Researcher: The target is 8-oxo-dGTP diphosphatase from Alteromonadaceae: MIEVVAAVIKEDGLVYCFKKGQAKYDYLSNKFEFPGGKVEAGEDHRQALRREINEELLTDIDVGEHLLSVEHNYPDFSIRLHFYTCTILRPIGRLTEHTQLVELPTEQLLELDWLPADVPAVNFLLKNAIAQ

The starting design is a 93-residue minibinder: MVDVEVKIVAETDEYVDVRFKTPAEAVNLSMLQDVADRLRSKQLHPILIIGIRPTTVTVRLSKEEFERHGGDPEVLKKLYERALREVMEARSQ

Predicted starting complex, target first:
Amino acid sequence: MIEVVAAVIKEDGLVYCFKKGQAKYDYLSNKFEFPGGKVEAGEDHRQALRREINEELLTDIDVGEHLLSVEHNYPDFSIRLHFYTCTILRPIGRLTEHTQLVELPTEQLLELDWLPADVPAVNFLLKNAIAQ
Amino acid sequence: MVDVEVKIVAETDEYVDVRFKTPAEAVNLSMLQDVADRLRSKQLHPILIIGIRPTTVTVRLSKEEFERHGGDPEVLKKLYERALREVMEARSQ
Repeated sequence: MIEVVAAVIKEDGLVYCFKKGQAKYDYLSNKFEFPGGKVEAGEDHRQALRREINEELLTDIDVGEHLLSVEHNYPDFSIRLHFYTCTILRPIGRLTEHTQLVELPTEQLLELDWLPADVPAVNFLLKNAIAQ
Repeated sequence: MVDVEVKIVAETDEYVDVRFKTPAEAVNLSMLQDVADRLRSKQLHPILIIGIRPTTVTVRLSKEEFERHGGDPEVLKKLYERALREVMEARSQ
């Protein structure tokens, strides 16, 4: 089981959604995700998330609340994915791993083609927006 | 003919951000994603951020890439309009 962290970033009422480019497995390619990556030895979740976001977006984040964790079985590997709210501390410098950034109101998130493991987080955000 | 607006929305020593706005009745999010992909694959090499919102696409260009297109937003608008037209034609099949 691979331990993965992901950043749910919201700015000015818009959720930041990132489209993966070509990945090792085609079923991961060209789909949307919340950015993040594997937790490495010696890191806690927040350290891993700050590192991954700095590498992938060339920016700094403040890691807020844990939202949810999911386990997902892909054909070639399995992950335990931990979602955290995050605040961008400076403008995104570059997308080093992604091909698009799409900024949407929460109610429009399901218009995107999400990686299966990220869909529970999208539904979680929608449920909380509707409850408001 | 679709009335596209183009605007430089940021300019620094390192880059220029150019925003294209398409009338809401003419596009949807899926179309804008396709337009952004076609811009990227054809002639425009944005530094790396394509910001897509419900009616706008924003690209960040290096100063060099901006100048390669004459430093002229109207040239960039024509590239966007061509990409948009191609997406519309592809979807009408």

Where do they meet?

Modeller: Binder strand 3 pairs with the target strand around L101 and E103, while binder helix 1 faces target K19, F32, Q100, L104 and L112. All structures and binding outcomes here are computed, not measured.

Researcher: Trial 1 makes two replacements in strand 3, L48->A and R53->L. L48 grazes target R94 and L95; R53 lies against target L14 and forms a salt bridge with E103.

Modeller: The modelled interaction gets much weaker, with no reliable pose. Leucine cannot pair with E103's charge, which may contribute.

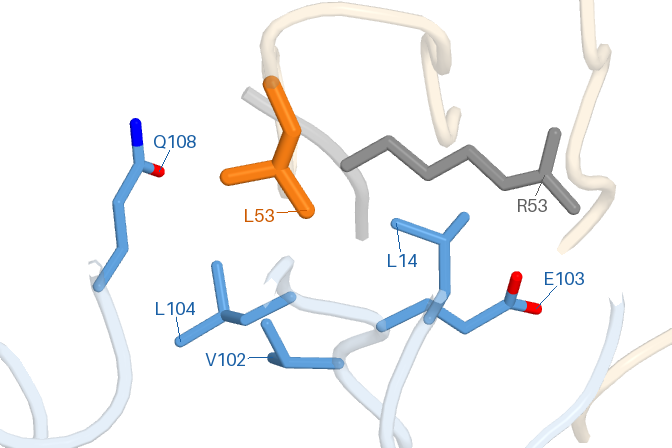
R53->L near target L14 and E103, with the old side chain gray, the new orange and target residues blue. These views use one predicted model apiece and draw its polar contacts as dashes; the text follows the consensus of the predictions, so the two can differ.

Researcher: What about G51->L with R53->K? G51, also in strand 3, only brushes target L101 and E103.

Modeller: The modelled interaction is essentially unchanged, so the start remains the running best. L51 hydrogen-bonds to both through its backbone and touches target V102. K53 trades the salt bridge for a backbone bond to E103, so gains and losses may cancel.

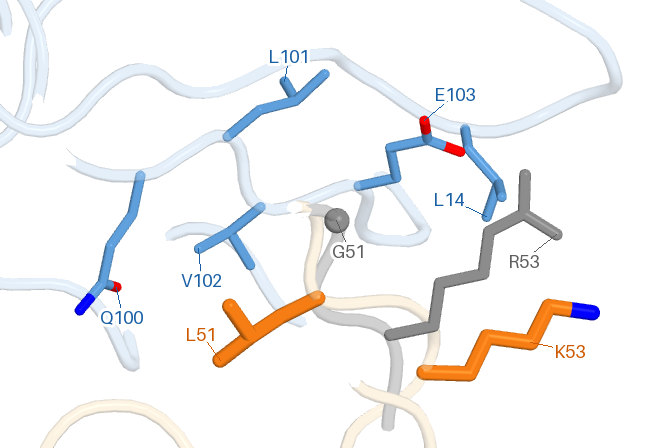
G51->L and R53->K near target L14, L101, V102 and E103.

Researcher: Trial 3 pairs R53->S with Q33->M. In helix 1, Q33 rests against target F32 and Q100, with a backbone hydrogen bond to Q100.

Modeller: A much weaker modelled interaction results, without a dependable pose. Short, neutral serine probably cannot replace arginine's contacts, though methionine may share the blame.

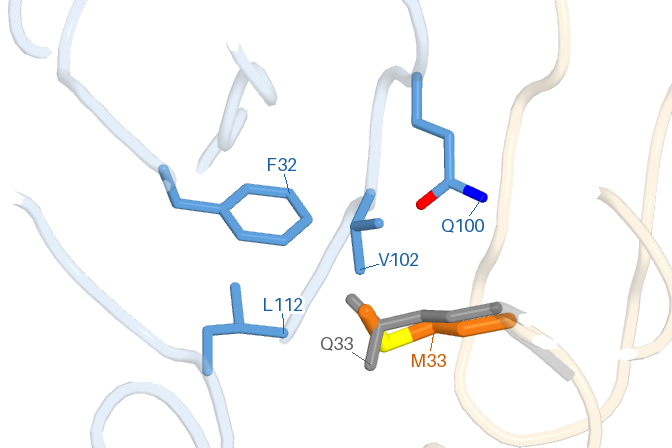
Q33->M near target F32 and Q100.

Researcher: And D37->H with R40->Y, in helix 1? D37 forms a salt bridge with target K19 and hydrogen-bonds to Q100. R40 leans on target T99 and bonds to its backbone.

Modeller: The modelled interaction weakens, and placement is uncertain. Swapping two charged side chains for rings plausibly disrupts this polar patch.

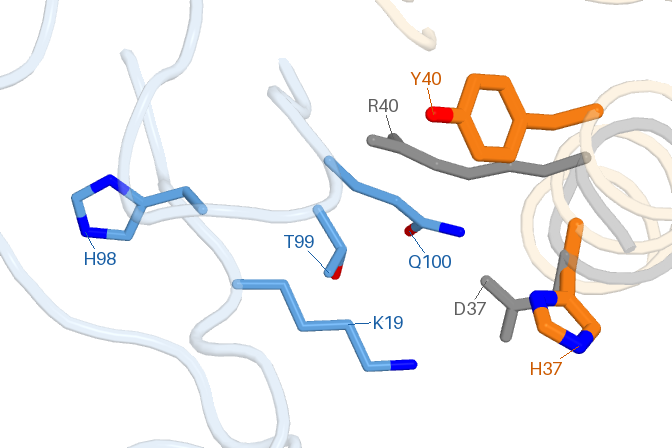
D37->H and R40->Y near target K19, T99 and Q100.

Researcher: Trial 5 combines Q33->F with L29->M. L29, in helix 1, nestles against target L104 and L112.

Modeller: Here the modelled interaction is far weaker, and no convincing pose emerges. Both newcomers are hydrophobic, so shape may be the problem.

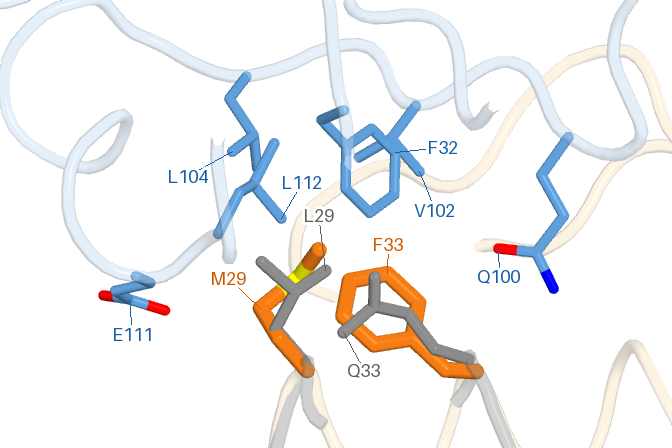
Q33->F and L29->M near target F32, Q100, L104 and L112.

Researcher: Trial 6 is L48->Q with E65->D. L48 skims the target's R94–L95 loop; E65, in helix 2, has no lasting target contact.

Modeller: The modelled interaction gets much stronger, making this the running best. Q48 hydrogen-bonds to target L95's backbone, and binder I49 takes over from I50 in pairing with target L101. Glutamine's amide probably suits exposed loop backbone, although D65, still out of contact, cannot be discounted.

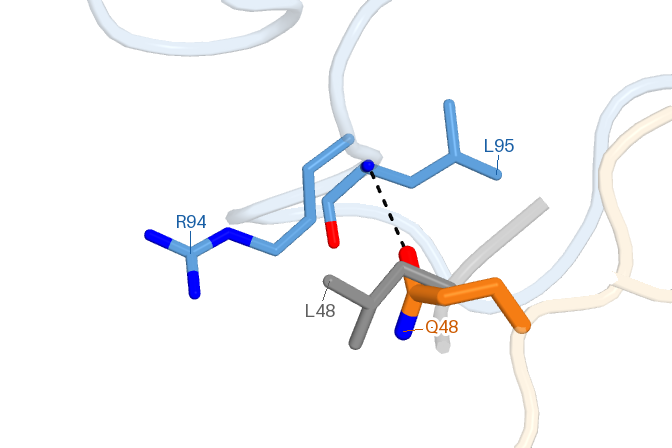
L48->Q near target R94 and L95.

Researcher: On that design, what do L29->D and I52->Y do? L29 meets the target leucines. I52, in strand 3, contacts target Q100 and V102 and pairs backbones with L101 and E103.

Modeller: They leave the modelled interaction much weaker, with no trustworthy pose. Charge among leucines is probably costly, and tyrosine may crowd the paired strands.

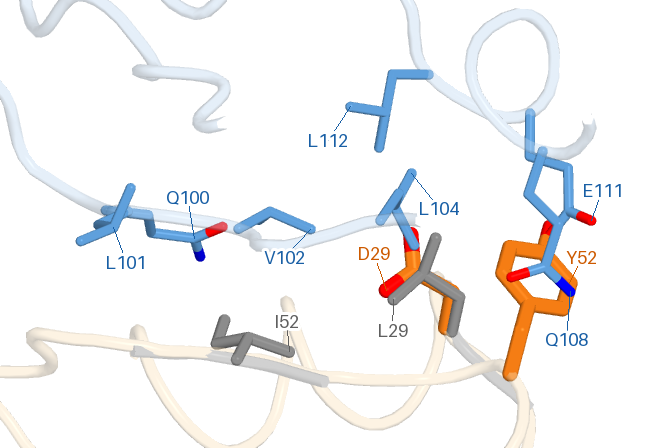
I52->Y and L29->D, laid onto the earlier pose, near target V102, L104 and L112.

Researcher: Trial 8 makes A10->E in strand 1 and E81->V in helix 3. Neither position steadily touches the target.

Modeller: The modelled interaction strengthens, and both replacements join the running best. Neither new residue makes steady contact, so the contacts don't explain the gain.

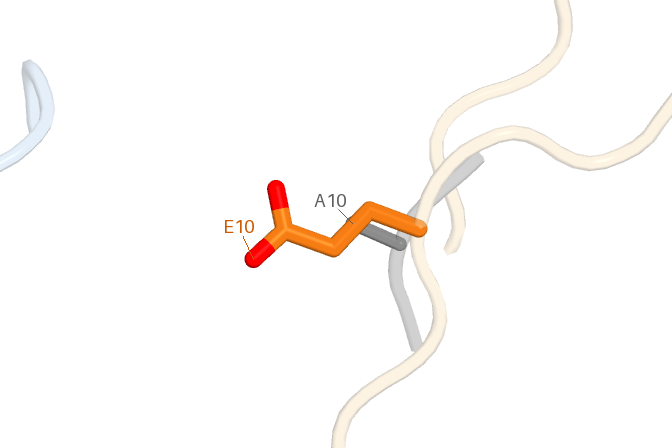
A10->E, with no target residue close enough to draw.

Researcher: Then Q48->I with I52->Q? Q48 touches target R94 and bonds to L95; I52 sits against Q100 and V102.

Modeller: The modelled interaction becomes far weaker, and the binder shifts. I48 now pairs with target L101, while Q52 moves over to L104. Losing both the loop hydrogen bond and a hydrophobic anchor may let the strand slip.

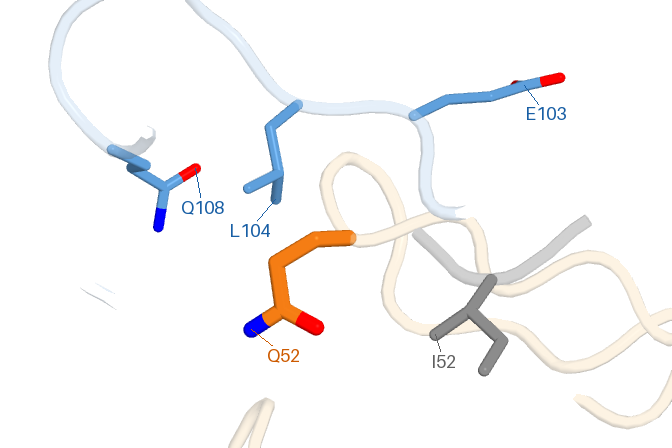
I52->Q near target E103, L104 and Q108, with the old binder laid onto the new pose.

Researcher: Trial 10 is A36->W in helix 1 and I50->V in strand 3. A36 just reaches target Q100, and I50 brushes L101 and E103.

Modeller: The pair greatly weakens the modelled interaction, leaving the pose unresolved. Tryptophan may not fit where alanine does, though valine's effect isn't separable.

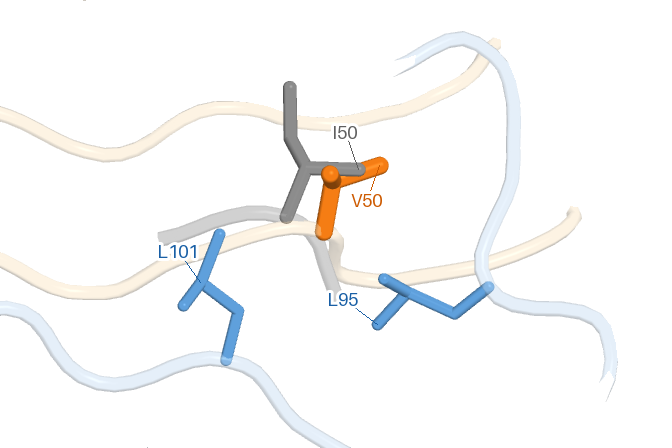
I50->V near target L95 and L101.

Researcher: What of R40->N with R53->H? R40 rests on target T99; R53 contacts L14 and E103.

Modeller: The modelled interaction is much weaker, without a credible pose. Both side chains lose reach and most or all of their positive charge, which likely matters beside E103.

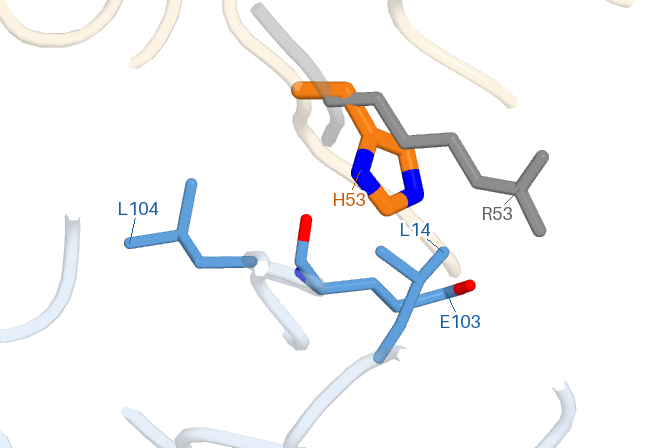
R53->H, laid onto the earlier pose, near target L14 and E103.

Researcher: Trial 12 replaces the same arginines, with R40->A and R53->K.

Modeller: This gives a weaker modelled interaction. A40 loses target T99, and K53 touches L14 and E103 without the salt bridge. Since lysine was tolerated alongside G51->L, the cost may lie partly with alanine.

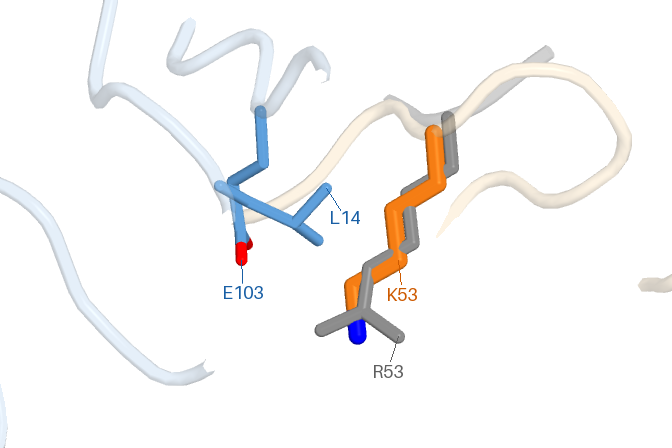
R53->K near target L14 and E103.

Researcher: And I52->M alone, where isoleucine contacts target Q100 and V102?

Modeller: The modelled interaction gets weaker. M52 keeps the backbone pairing and V102 but loses Q100, suggesting that isoleucine's branched shape fills this spot better.

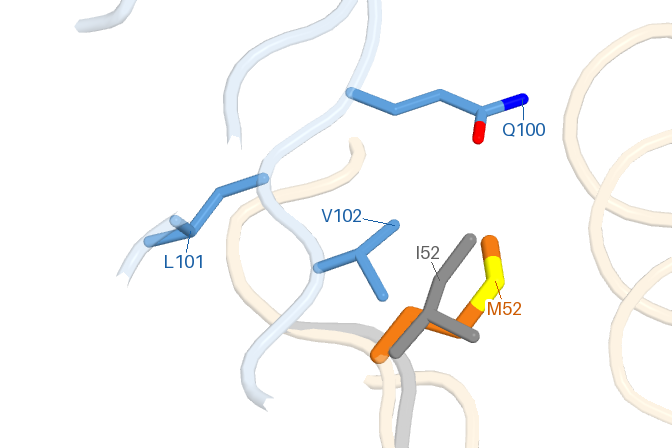
I52->M near target Q100, L101 and V102.

Researcher: Trial 14 has L29->F and D37->E. L29 touches target L104 and L112; D37 engages K19 and Q100.

Modeller: The result is a far weaker modelled interaction. F29 adds target V102, but E37 loses the salt bridge and hydrogen bond, and binder Q33 no longer packs against F32 or Q100. The larger side chains may push helix 1 out of place.

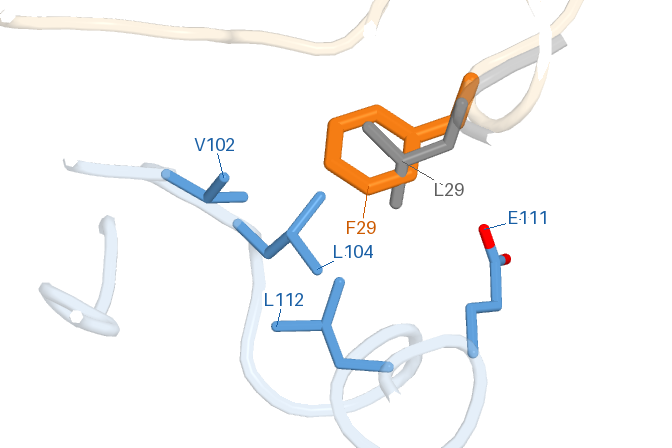
L29->F near target V102, L104 and L112.

Researcher: How about Q33->M with Q48->H? Q33 meets target F32 and Q100, and Q48 holds the R94–L95 loop.

Modeller: The modelled interaction weakens greatly. M33 keeps glutamine's contacts and adds target L112, but H48 loses the bond to L95, and binder I49 lets go of Q100 and L101. That points tentatively to position 48.

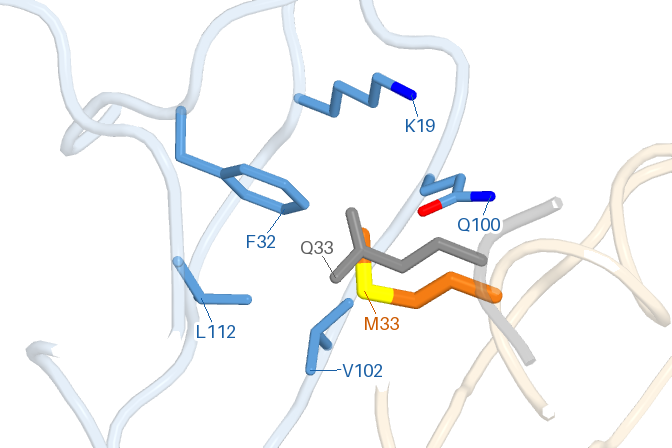
Q33->M near target F32, Q100 and L112.

Researcher: Trial 16 takes Q33->H, at that same F32 contact, with P54->H. P54, in a loop, lightly touches target E103 and Q108.

Modeller: Much weaker is the verdict on the modelled interaction, and the pose is unreliable. A ring may fit poorly at 33, or removing proline may loosen the loop.

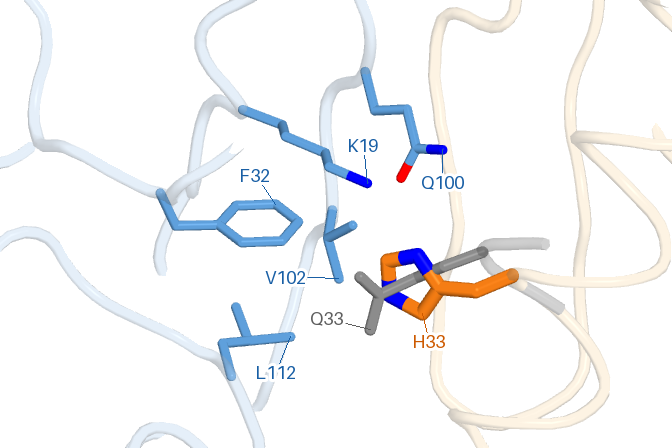
Q33->H near target F32 and Q100.

Researcher: What happens with R40->Q, opposite target T99, and I52->L, against Q100 and V102?

Modeller: The modelled interaction gets far weaker, although Q40 hydrogen-bonds to T99's backbone and to Q100. Like methionine, L52 loses Q100, as does binder Q33's packing. The new bonds apparently cannot make up for that.

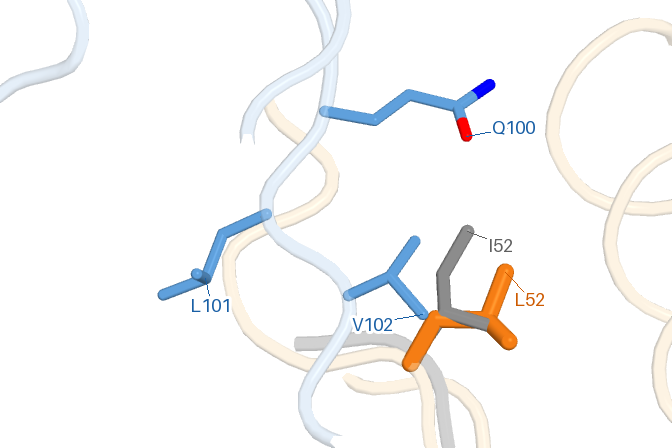
I52->L near target Q100, L101 and V102.

Researcher: Trial 18 is Q33->I alone, where glutamine lies against target F32 and Q100.

Modeller: The modelled interaction gets stronger, and this becomes the running best. I33 keeps F32 and the backbone bond to Q100, though it no longer packs against Q100, and binder L29 gains target E111. A compact hydrophobic side chain plausibly suits F32's ring.

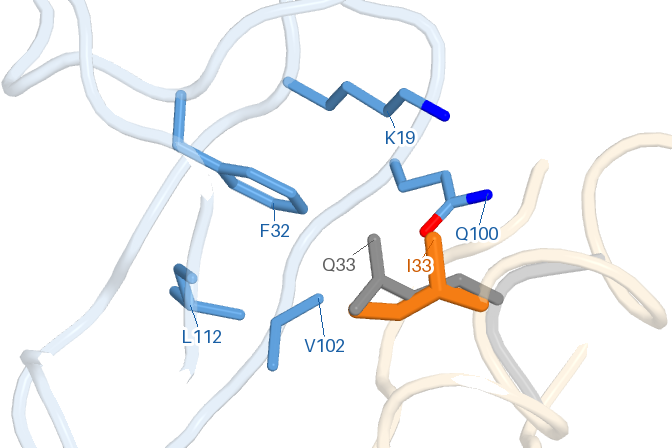
Q33->I near target F32, Q100 and L112.

Researcher: Which design is best overall?

Modeller: That one, carrying A10->E, Q33->I, L48->Q, E65->D and E81->V. Its modelled interaction is much stronger than the start's, and its interface is confidently predicted: MVDVEVKIVEETDEYVDVRFKTPAEAVNLSMLIDVADRLRSKQLHPIQIIGIRPTTVTVRLSKEDFERHGGDPEVLKKLYVRALREVMEARSQ

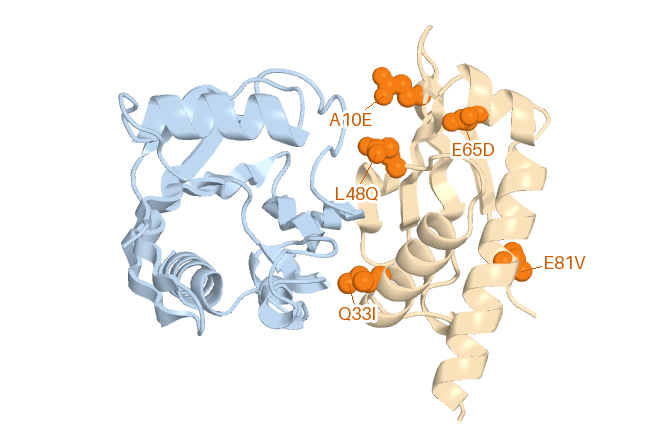
The final complex, with the target pale blue, the binder pale orange and side chains differing from the start as orange spheres.

Researcher: So what does this target want from a binder?

Modeller: The predictions favor a strand whose backbone pairs with target L101 and E103, through binder I49 and I52. Along it they favor glutamine at 48 for target L95's backbone, isoleucine at 52 for Q100 and V102, and arginine at 53 for L14 and E103, with lysine tolerated in one combination. On helix 1 they favor leucine at 29 against the target leucines, isoleucine at 33 against F32, aspartate at 37 for K19 and arginine at 40 for T99.

They disfavor rings at these positions, charge at 29, neutral residues at 53, and even similar-looking substitutes at 37 and 52. Most of those warnings come from paired replacements, so the firmest single-position lessons are the isoleucines at 33 and 52.